The target is LALA0S01e03532g1_1, from Lachancea.

Target sequence: MSTCGLKLSTLLRGSRSNVLGIGTDIVHLPRFAKLMARDASIKDMRTNERVLSKFMHTVELSKLQRMREERYQEKALVQFVAGVWATKEAVYKSLSSRLDHDKTALPPAKYIYTQLCYKTNDSNGSPKVVIDPKLANVYPNFKQDFIEKTEFLLSLSHDDSYLVSFVCHVSV

Starting minibinder: SNEPVELDDEEEEIFLRLEDRLFDALFYAMHQGYITQDEFWDFVDEHLDPNGGIPLAISVLERVRARIRAN

In silico complex, binder last:
Amino acid sequence: MSTCGLKLSTLLRGSRSNVLGIGTDIVHLPRFAKLMARDASIKDMRTNERVLSKFMHTVELSKLQRMREERYQEKALVQFVAGVWATKEAVYKSLSSRLDHDKTALPPAKYIYTQLCYKTNDSNGSPKVVIDPKLANVYPNFKQDFIEKTEFLLSLSHDDSYLVSFVCHVSV
Amino acid sequence: SNEPVELDDEEEEIFLRLEDRLFDALFYAMHQGYITQDEFWDFVDEHLDPNGGIPLAISVLERVRARIRAN
Repeated sequence: MSTCGLKLSTLLRGSRSNVLGIGTDIVHLPRFAKLMARDASIKDMRTNERVLSKFMHTVELSKLQRMREERYQEKALVQFVAGVWATKEAVYKSLSSRLDHDKTALPPAKYIYTQLCYKTNDSNGSPKVVIDPKLANVYPNFKQDFIEKTEFLLSLSHDDSYLVSFVCHVSV
Repeated sequence: SNEPVELDDEEEEIFLRLEDRLFDALFYAMHQGYITQDEFWDFVDEHLDPNGGIPLAISVLERVRARIRAN
């Protein structure tokens, strides 16, 4: 690889000097299978959907609905939901692990989980985090200081009944 | 039995608002390290249990409504 033609930002993307924070989470898939199996209702709102809306972005909720309409197996639905949760936890931890701020300076967790970003896939099918391009300017100092010119790198793995996420929050 | 508690429209609205605040508190407690992630989901499961969570929420709603109507 020739480094002569690379921008400094490209070289620093993978270095520790570009790393703003890291986060990881491990989840037990049967916990989410139990959640997904709840379908008791309060006035046409299913219990599982109500809980999912506390941590899933509308893009992720729409994806889950399409997977249900396409009759994906329950295992796949559970893995998707657990993957979103683990990703959001890891994103939150990557923000709260920054050495230069107080944890209480972050927006409420629900904002970070449901508004800031969503889990999707890139053109190669690999999981990724996208900062919502339509993110409203509700927390302008947070957006300016923590989010602008950054990205969240994501890796997911699952084996047996566990799923693990790793997120690296990096400057770009 | 697992039958849901019947709520009228006003009770349902208050319950959903109380539920949102419960989740805000649980997220805060987990992220501050006061409870673990497993405990977070255990509290959520207890809240969703027809025998454990909904009867308590009804008692809270009745007390809230009584105080509002007394004013």

All structures and effects of edits described here are computational predictions, not measurements.

Trial 1, Asp9→Trp/Trp41→Gly/Leu48→Trp, is predicted to be severely damaging. Binder Trp41, on helix 2, lies against target Arg31, Phe32, Leu35, Val51, Phe55 and Trp85, whereas glycine only grazes Arg31. The new Trp48 reaches target Leu35 but leaves Thr47 and Val51, Trp9 finds no lasting partner, and the binder shifts. Emptying the hydrophobic site around position 41 is a likely cause, though the edits are not separated.

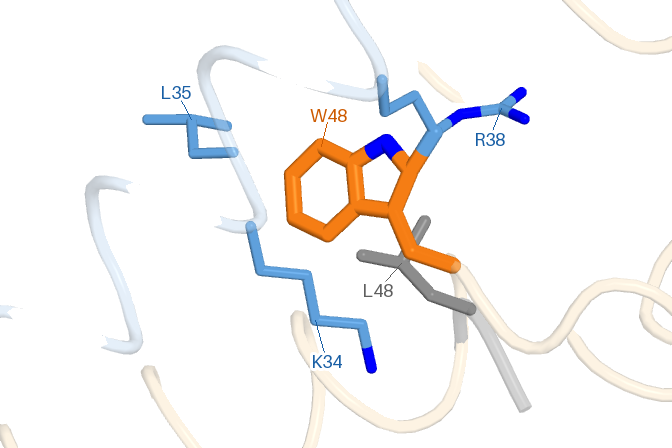
Leu48→Trp near target Lys34, Leu35 and Arg38, with the old binder laid onto the new pose (old side chain gray, new one orange, target residues blue). Only one of the repeated predictions is pictured each time, with dashes for its possible hydrogen bonds; the text goes by what most predictions agree on, which may be fewer bonds.

Trial 2, again from the starting sequence, makes Pro4→Leu/Phe40→Ser/Leu48→Ile and is predicted to be tolerated. Position 4 is in a loop off the interface. Ser40 gives up target Trp85, and Ile48 keeps Thr47 but not Arg38 or Val51. These contacts appear dispensable here, but with no gain the parent sequence stays.

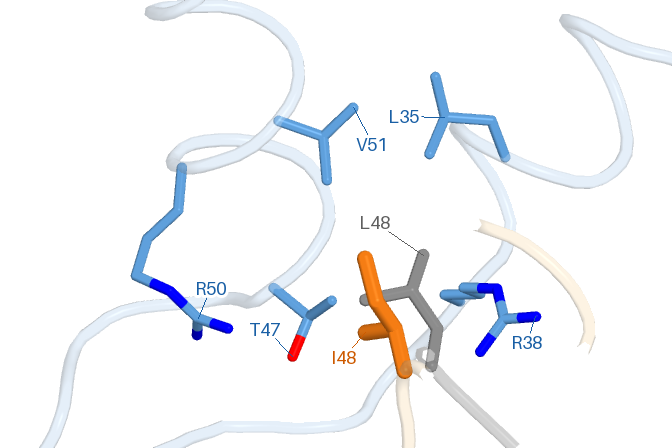
Leu48→Ile beside target Arg38, Thr47 and Val51.

In trial 3, Phe23→Tyr/Met30→Ser/Leu48→Lys, predicted affinity falls sharply. On helix 1, Tyr23 keeps target Lys54 but loses Val51, and Ser30 no longer reaches Trp85. Lys48 retains only target Arg38, and the binder changes position. Each edit makes a hydrophobic side chain more polar, which together may leave too little nonpolar contact.

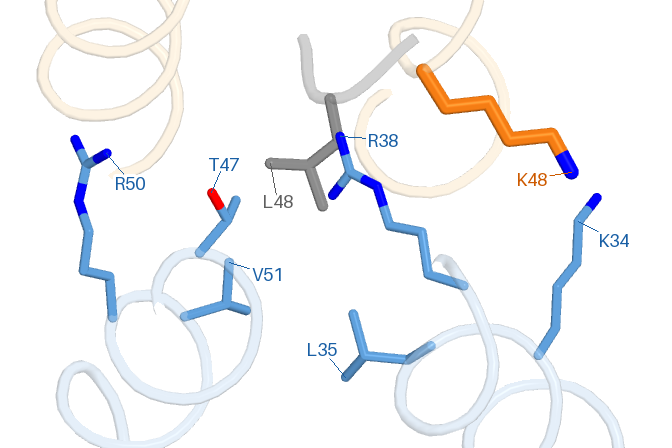
Leu48→Lys among target Leu35, Arg38, Thr47 and Val51.

Trial 4, Asp20→Lys/Asp24→Arg/Asp38→Glu, is expected to give a much weaker binder. In the parent sequence, Asp20 on helix 1 forms salt bridges with target Lys54 and Lys110, while Asp24 and Asp38 lightly brush target Lys110 and Arg31, respectively. The variant cannot be placed reliably, so its contacts are unknown. Repulsion between the new positive charges and the target's lysines is a reasonable inference.

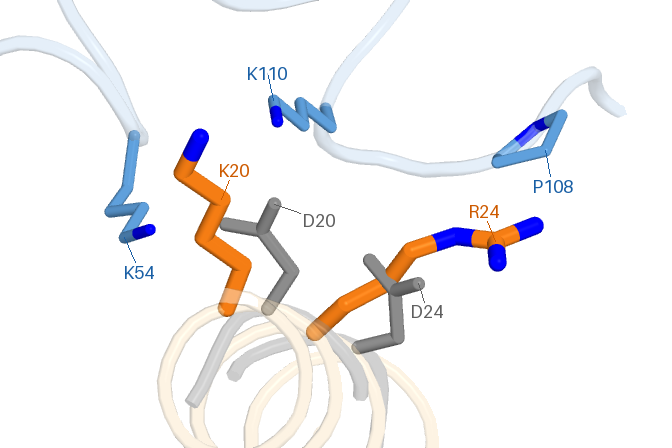
Asp20→Lys/Asp24→Arg near target Lys54 and Lys110, with the variant laid onto the earlier pose.

Trial 5 tries Leu16→Trp/Trp41→Tyr/Leu48→Phe, which is predicted to be strongly deleterious. Trp16 still meets target Arg50. Tyr41 hydrogen bonds to target Trp85 but loses Phe32, Leu35, Val51 and Phe55, and Phe48 only skims Arg38 as the binder shifts. Tyrosine may be too small and polar to replace tryptophan here, although the other edits could contribute.

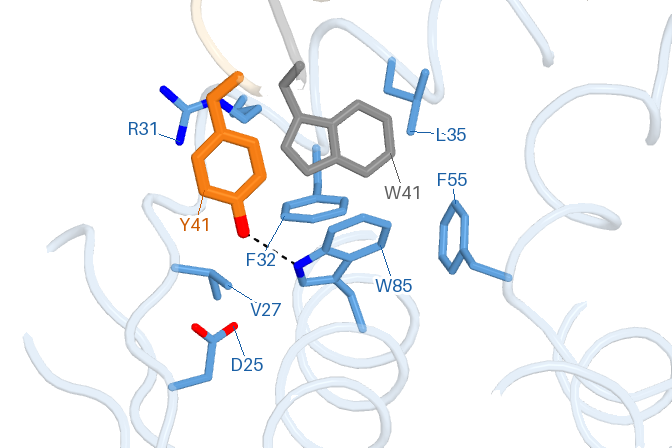
Trp41→Tyr with target Arg31, Phe32, Leu35, Phe55 and Trp85.

With Glu12→Met/His47→Tyr in trial 6, predicted affinity rises. Met12, on helix 1, keeps the glutamate's contacts with target loop residues Ile42 and Lys43 and adds Met45, which binder Leu16 now also reaches. Position 47 has no stable target contact before or after. A nonpolar side chain plausibly suits this partly hydrophobic loop, but neither edit is tested alone. Both enter the parent sequence.

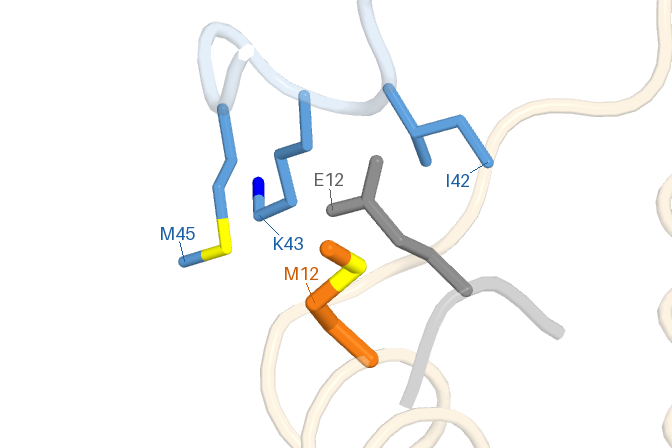
Glu12→Met beside target Ile42, Lys43 and Met45.

Trial 7, Asp9→Glu/Gln37→Glu/Leu48→Gln, is predicted to be neutral. Glu9 loses a salt bridge to target Lys43. On helix 2, Gln37 hydrogen bonds to target Asp25 and Trp85; glutamate keeps the Trp85 bond but brings like charge near Asp25 and Glu89. Gln48 still touches target Arg38 and Thr47. The contacts do not explain why this costs so little, and the edits are not kept.

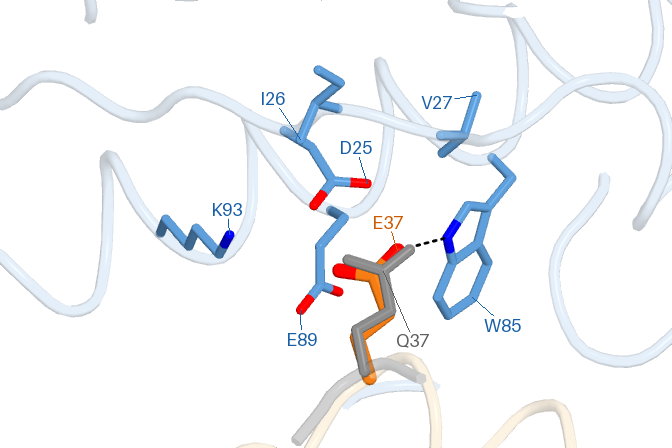
Gln37→Glu near target Asp25, Trp85 and Glu89.

For trial 8, Asp42→Glu/Leu48→Met, predicted affinity is about level. Glu42 loses the aspartate's salt bridge with target Arg31. Flexible Met48 preserves the leucine's contacts and extends to target Leu35 and Asn48. The changes may cancel, or both may be minor, and the parent sequence stands.

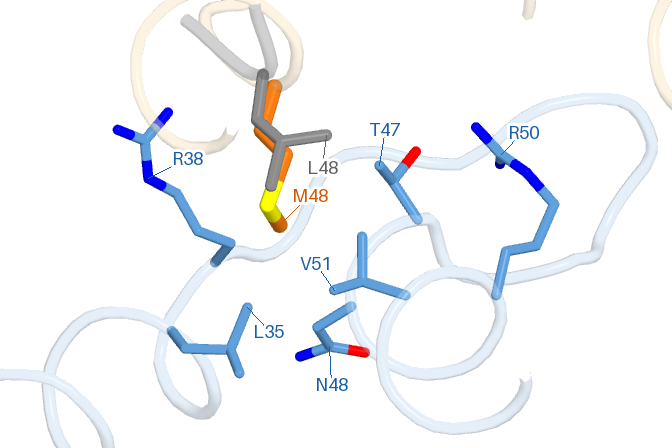
Leu48→Met among target Leu35, Arg38, Thr47, Asn48 and Val51.

Trial 9 makes Phe15→Val/Glu19→Gln/Leu48→Phe, and the result is expected to be a far weaker binder. Val15 loses the ring's contacts with target Ile42 and Arg50. Glu19, on helix 1, pairs with target Arg50 and Lys54, salt bridges that neutral glutamine cannot make. Phe48 holds only target Val51, and the binder moves. The lost charge is a plausible contributor, alongside the reduced packing.

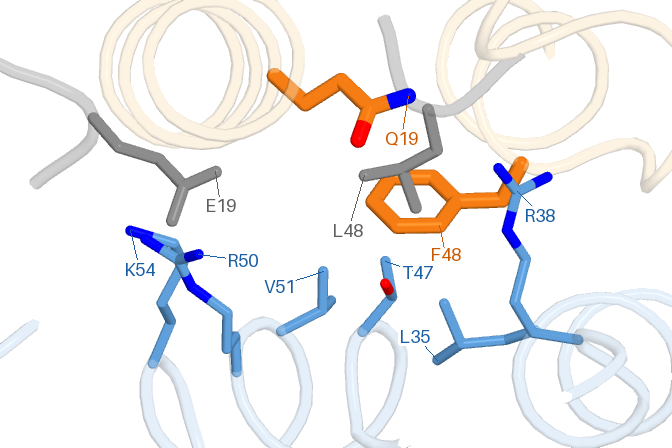
Leu48→Phe/Glu19→Gln with target Arg38, Thr47, Arg50, Val51 and Lys54.

In trial 10, Phe27→Leu/Pro50→Asn/Ile54→Asn is predicted to be highly damaging. Binder Phe27, on helix 1, normally rests against target Trp85, Ala109 and Tyr113, and Ile54, on helix 3, against target Ile42. The variant has no trustworthy placement to compare. Loop residue Pro50 has no regular target partner, so any effect there might act through the binder's own fold.

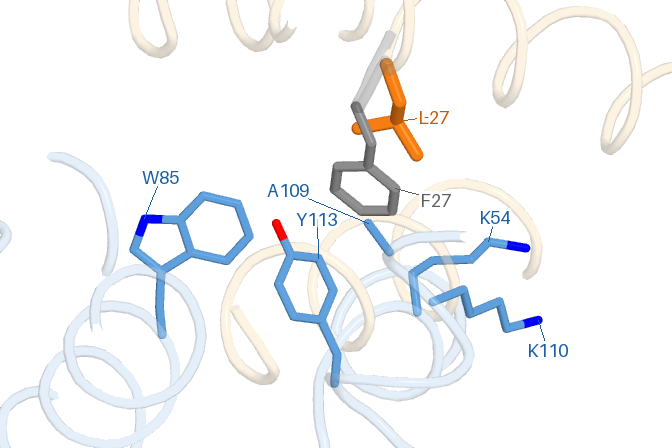
Phe27→Leu near target Trp85, Ala109 and Tyr113, with the variant laid onto the earlier pose.

Trial 11, Phe27→Tyr/Leu48→Ile, is predicted to be tolerated. Tyr27 keeps the aromatic packing, adds target Lys110 and hydrogen bonds to the backbone of Lys54. Ile48 loses target Val51 and the backbone hydrogen bond with Arg38. There seems to be room for a hydroxyl at position 27, but the pair brings no net benefit and is not carried forward.

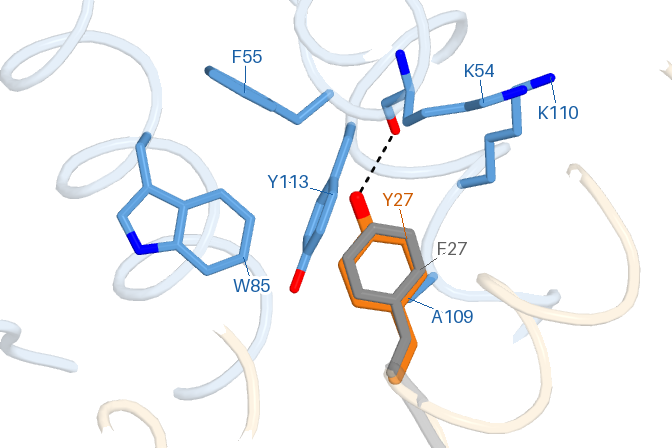
Phe27→Tyr with target Lys54, Trp85, Ala109, Lys110 and Tyr113.

Trial 12 combines Phe27→Leu/Asp45→Val, and predicted affinity falls. Leu27 touches the same target residues as phenylalanine. On helix 2, Val45 trades salt bridges with target Arg31, Lys34 and Arg38 for nonpolar contact along Lys34, Leu35 and Arg38, while binder Phe23 slips off target Val51. The missing ring at 27 or a small, branched, uncharged residue at 45 could be responsible.

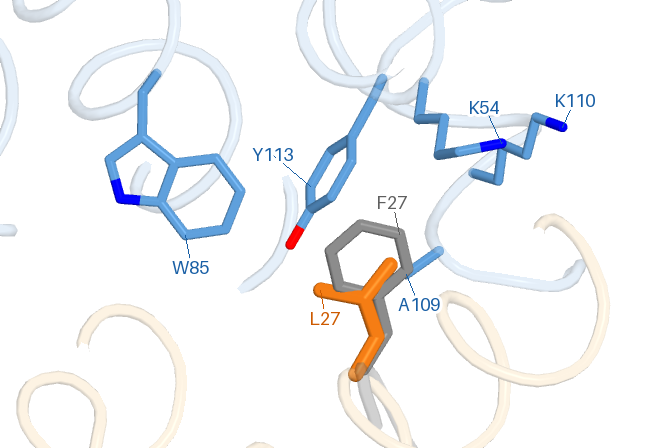
Phe27→Leu beside target Trp85, Ala109 and Tyr113.

Trial 13, Leu48→Met/Ile54→Glu, leaves predicted affinity roughly unchanged. Met48 again extends to target Leu35 and Asn48, while Glu54 lets go of target Ile42. Unless methionine compensates, that helix 3 contact probably matters little. Neither edit is kept.

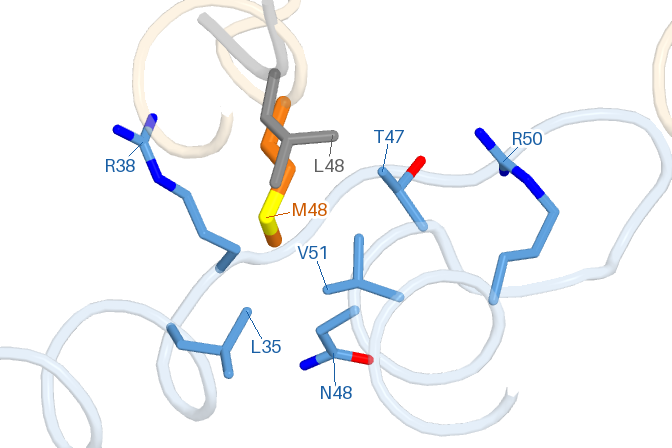
Leu48→Met with target Leu35, Arg38, Thr47, Asn48 and Val51.

In trial 14, Phe15→Tyr/Asp20→Glu/Arg21→Glu is predicted to be advantageous. Tyr15 loses target Ile42 and only brushes Arg50, Glu20 keeps the salt bridges to target Lys54 and Lys110, and position 21 stays off the interface. Binder His31 regains packing against target Tyr113, but contacts with Met45 disappear, so the contacts offer no clear explanation. A longer acid at 20, or more negative charge near a basic surface, may help. This becomes the parent sequence.

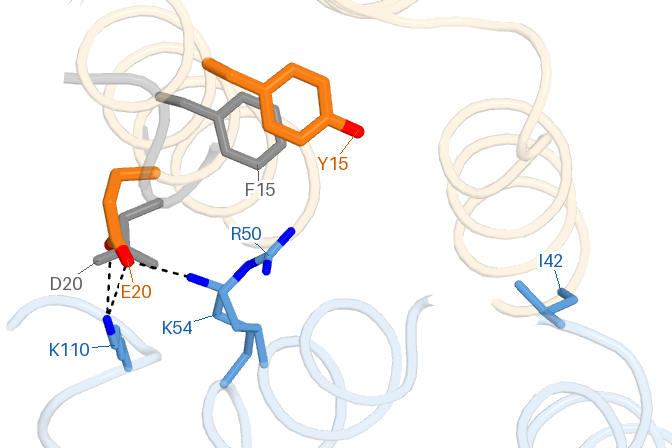
Asp20→Glu/Phe15→Tyr with target Ile42, Arg50, Lys54 and Lys110.

With Glu19→Ala/Phe23→Tyr in trial 15, predicted affinity falls steeply. Ala19 forfeits the salt bridges to target Arg50 and Lys54, while Tyr23 still meets Val51 and Lys54. The binder shifts, and its Glu20 leaves the target's lysines for Arg50. As in trial 9, the charge at 19 seems to hold helix 1 in register. However, Tyr23 also appears in trial 3 and cannot be cleared.

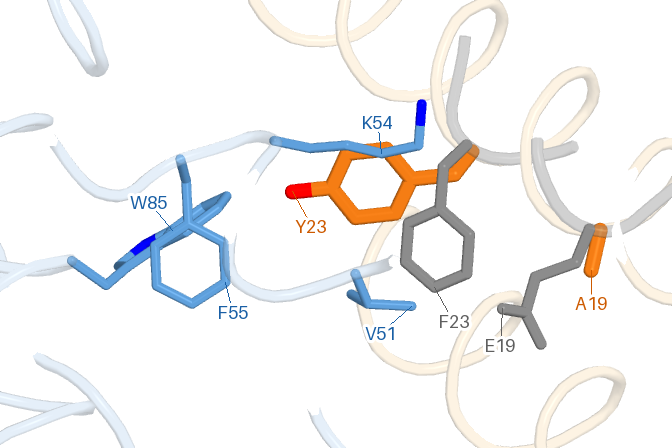
Phe23→Tyr/Glu19→Ala near target Val51, Lys54 and Phe55, with the old binder laid onto the new pose.

Trial 16, Asp42→Asn/Asp45→Tyr/Asp49→Glu, is predicted to be neutral. Salt bridges to target Arg31 and Lys34 vanish, but Tyr45 lies along Lys34, Leu35 and Arg38 and hydrogen bonds to the backbone of Arg31 and Leu35. Binder loop position 49 remains marginal. Tyrosine may replace the lost charge with polar contacts that valine's side chain cannot offer. The parent sequence is unchanged.

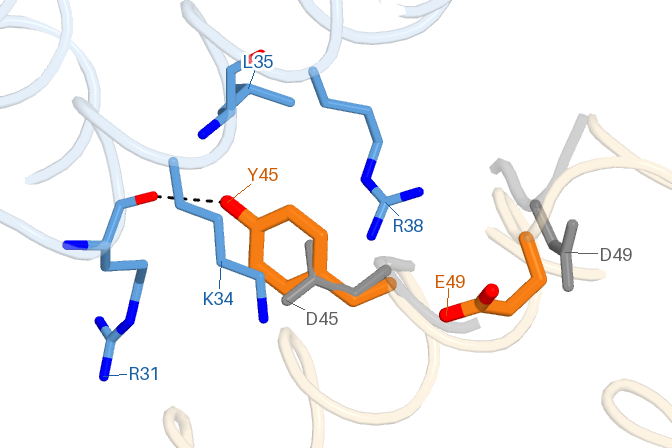
Asp45→Tyr/Asp49→Glu beside target Arg31, Lys34, Leu35 and Arg38.

Trial 17 makes Phe23→Ile/Phe40→Val and is expected to bind about as well as the parent sequence. Ile23 keeps target Lys54 but loses Val51, and Val40 falls short of Trp85. Neither position appears to require an aromatic ring, though the edits are not adopted.

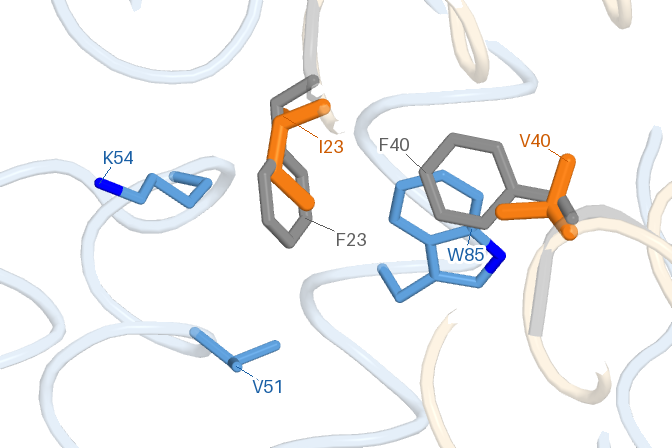
Phe23→Ile/Phe40→Val with target Val51, Lys54 and Trp85.

Trial 18, Met12→Val/Phe40→Leu/Ala57→Val, is predicted to be beneficial. Met12 has no persistent contact in the current parent sequence, whereas Val12 sits against target Ile42 and Lys43, and binder Leu16 returns to target Met45. Leu40 loses target Trp85, and position 57 on helix 3 stays off the interface. Valine may seat helix 1 better against the loop, or the other edits may improve the binder's own packing. All three are kept.

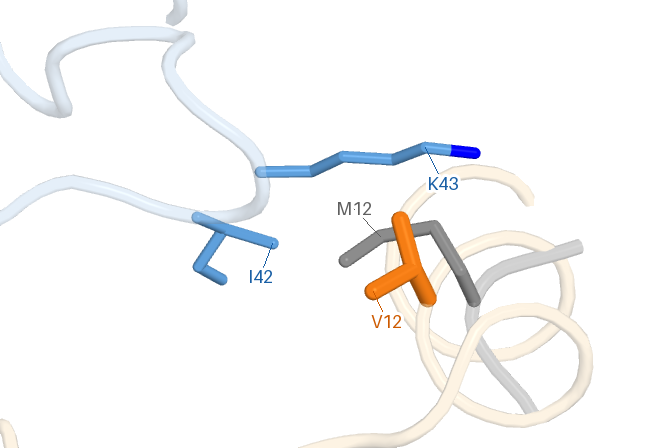
Met12→Val beside target Ile42 and Lys43.

The best design is the product of trial 18, and it is expected to be a far stronger binder than the start. It carries Glu12→Val/Phe15→Tyr/Asp20→Glu/Arg21→Glu/Phe40→Leu/His47→Tyr/Ala57→Val.

Final sequence: SNEPVELDDEEVEIYLRLEEELFDALFYAMHQGYITQDELWDFVDEYLDPNGGIPLVISVLERVRARIRAN

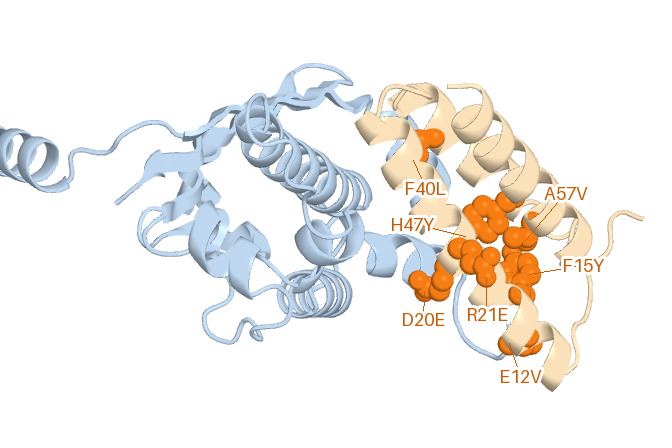
The whole final complex, with the target pale blue, the binder pale orange and side chains that differ from the start as orange spheres.

The predictions favor an aromatic center flanked by acids, although combined edits make each assignment an inference. The center is binder Trp41 against target Phe32, Val51, Phe55 and Trp85, with phenylalanine or tyrosine at 27 against target Trp85, Ala109 and Tyr113. Binder Met30, Gln37 and the untested His31 add packing and hydrogen bonds nearby. Acids are favored at 19 and 20, facing target Arg50, Lys54 and Lys110, as is a nonpolar residue at 12 beside target Ile42. Binder positions 40 and 42 are permissive, 45 accepts aspartate or tyrosine, 23 phenylalanine or isoleucine, and 48 leucine, isoleucine, methionine or glutamine.

The predictions disfavor designs that shrink Trp41, neutralize Glu19 or put positive charge at 20 and 24. Tyrosine at 23, leucine at 27, valine at 45 and an aromatic residue or lysine at 48 also deserve caution, since they appear only in variants with lower predicted affinity.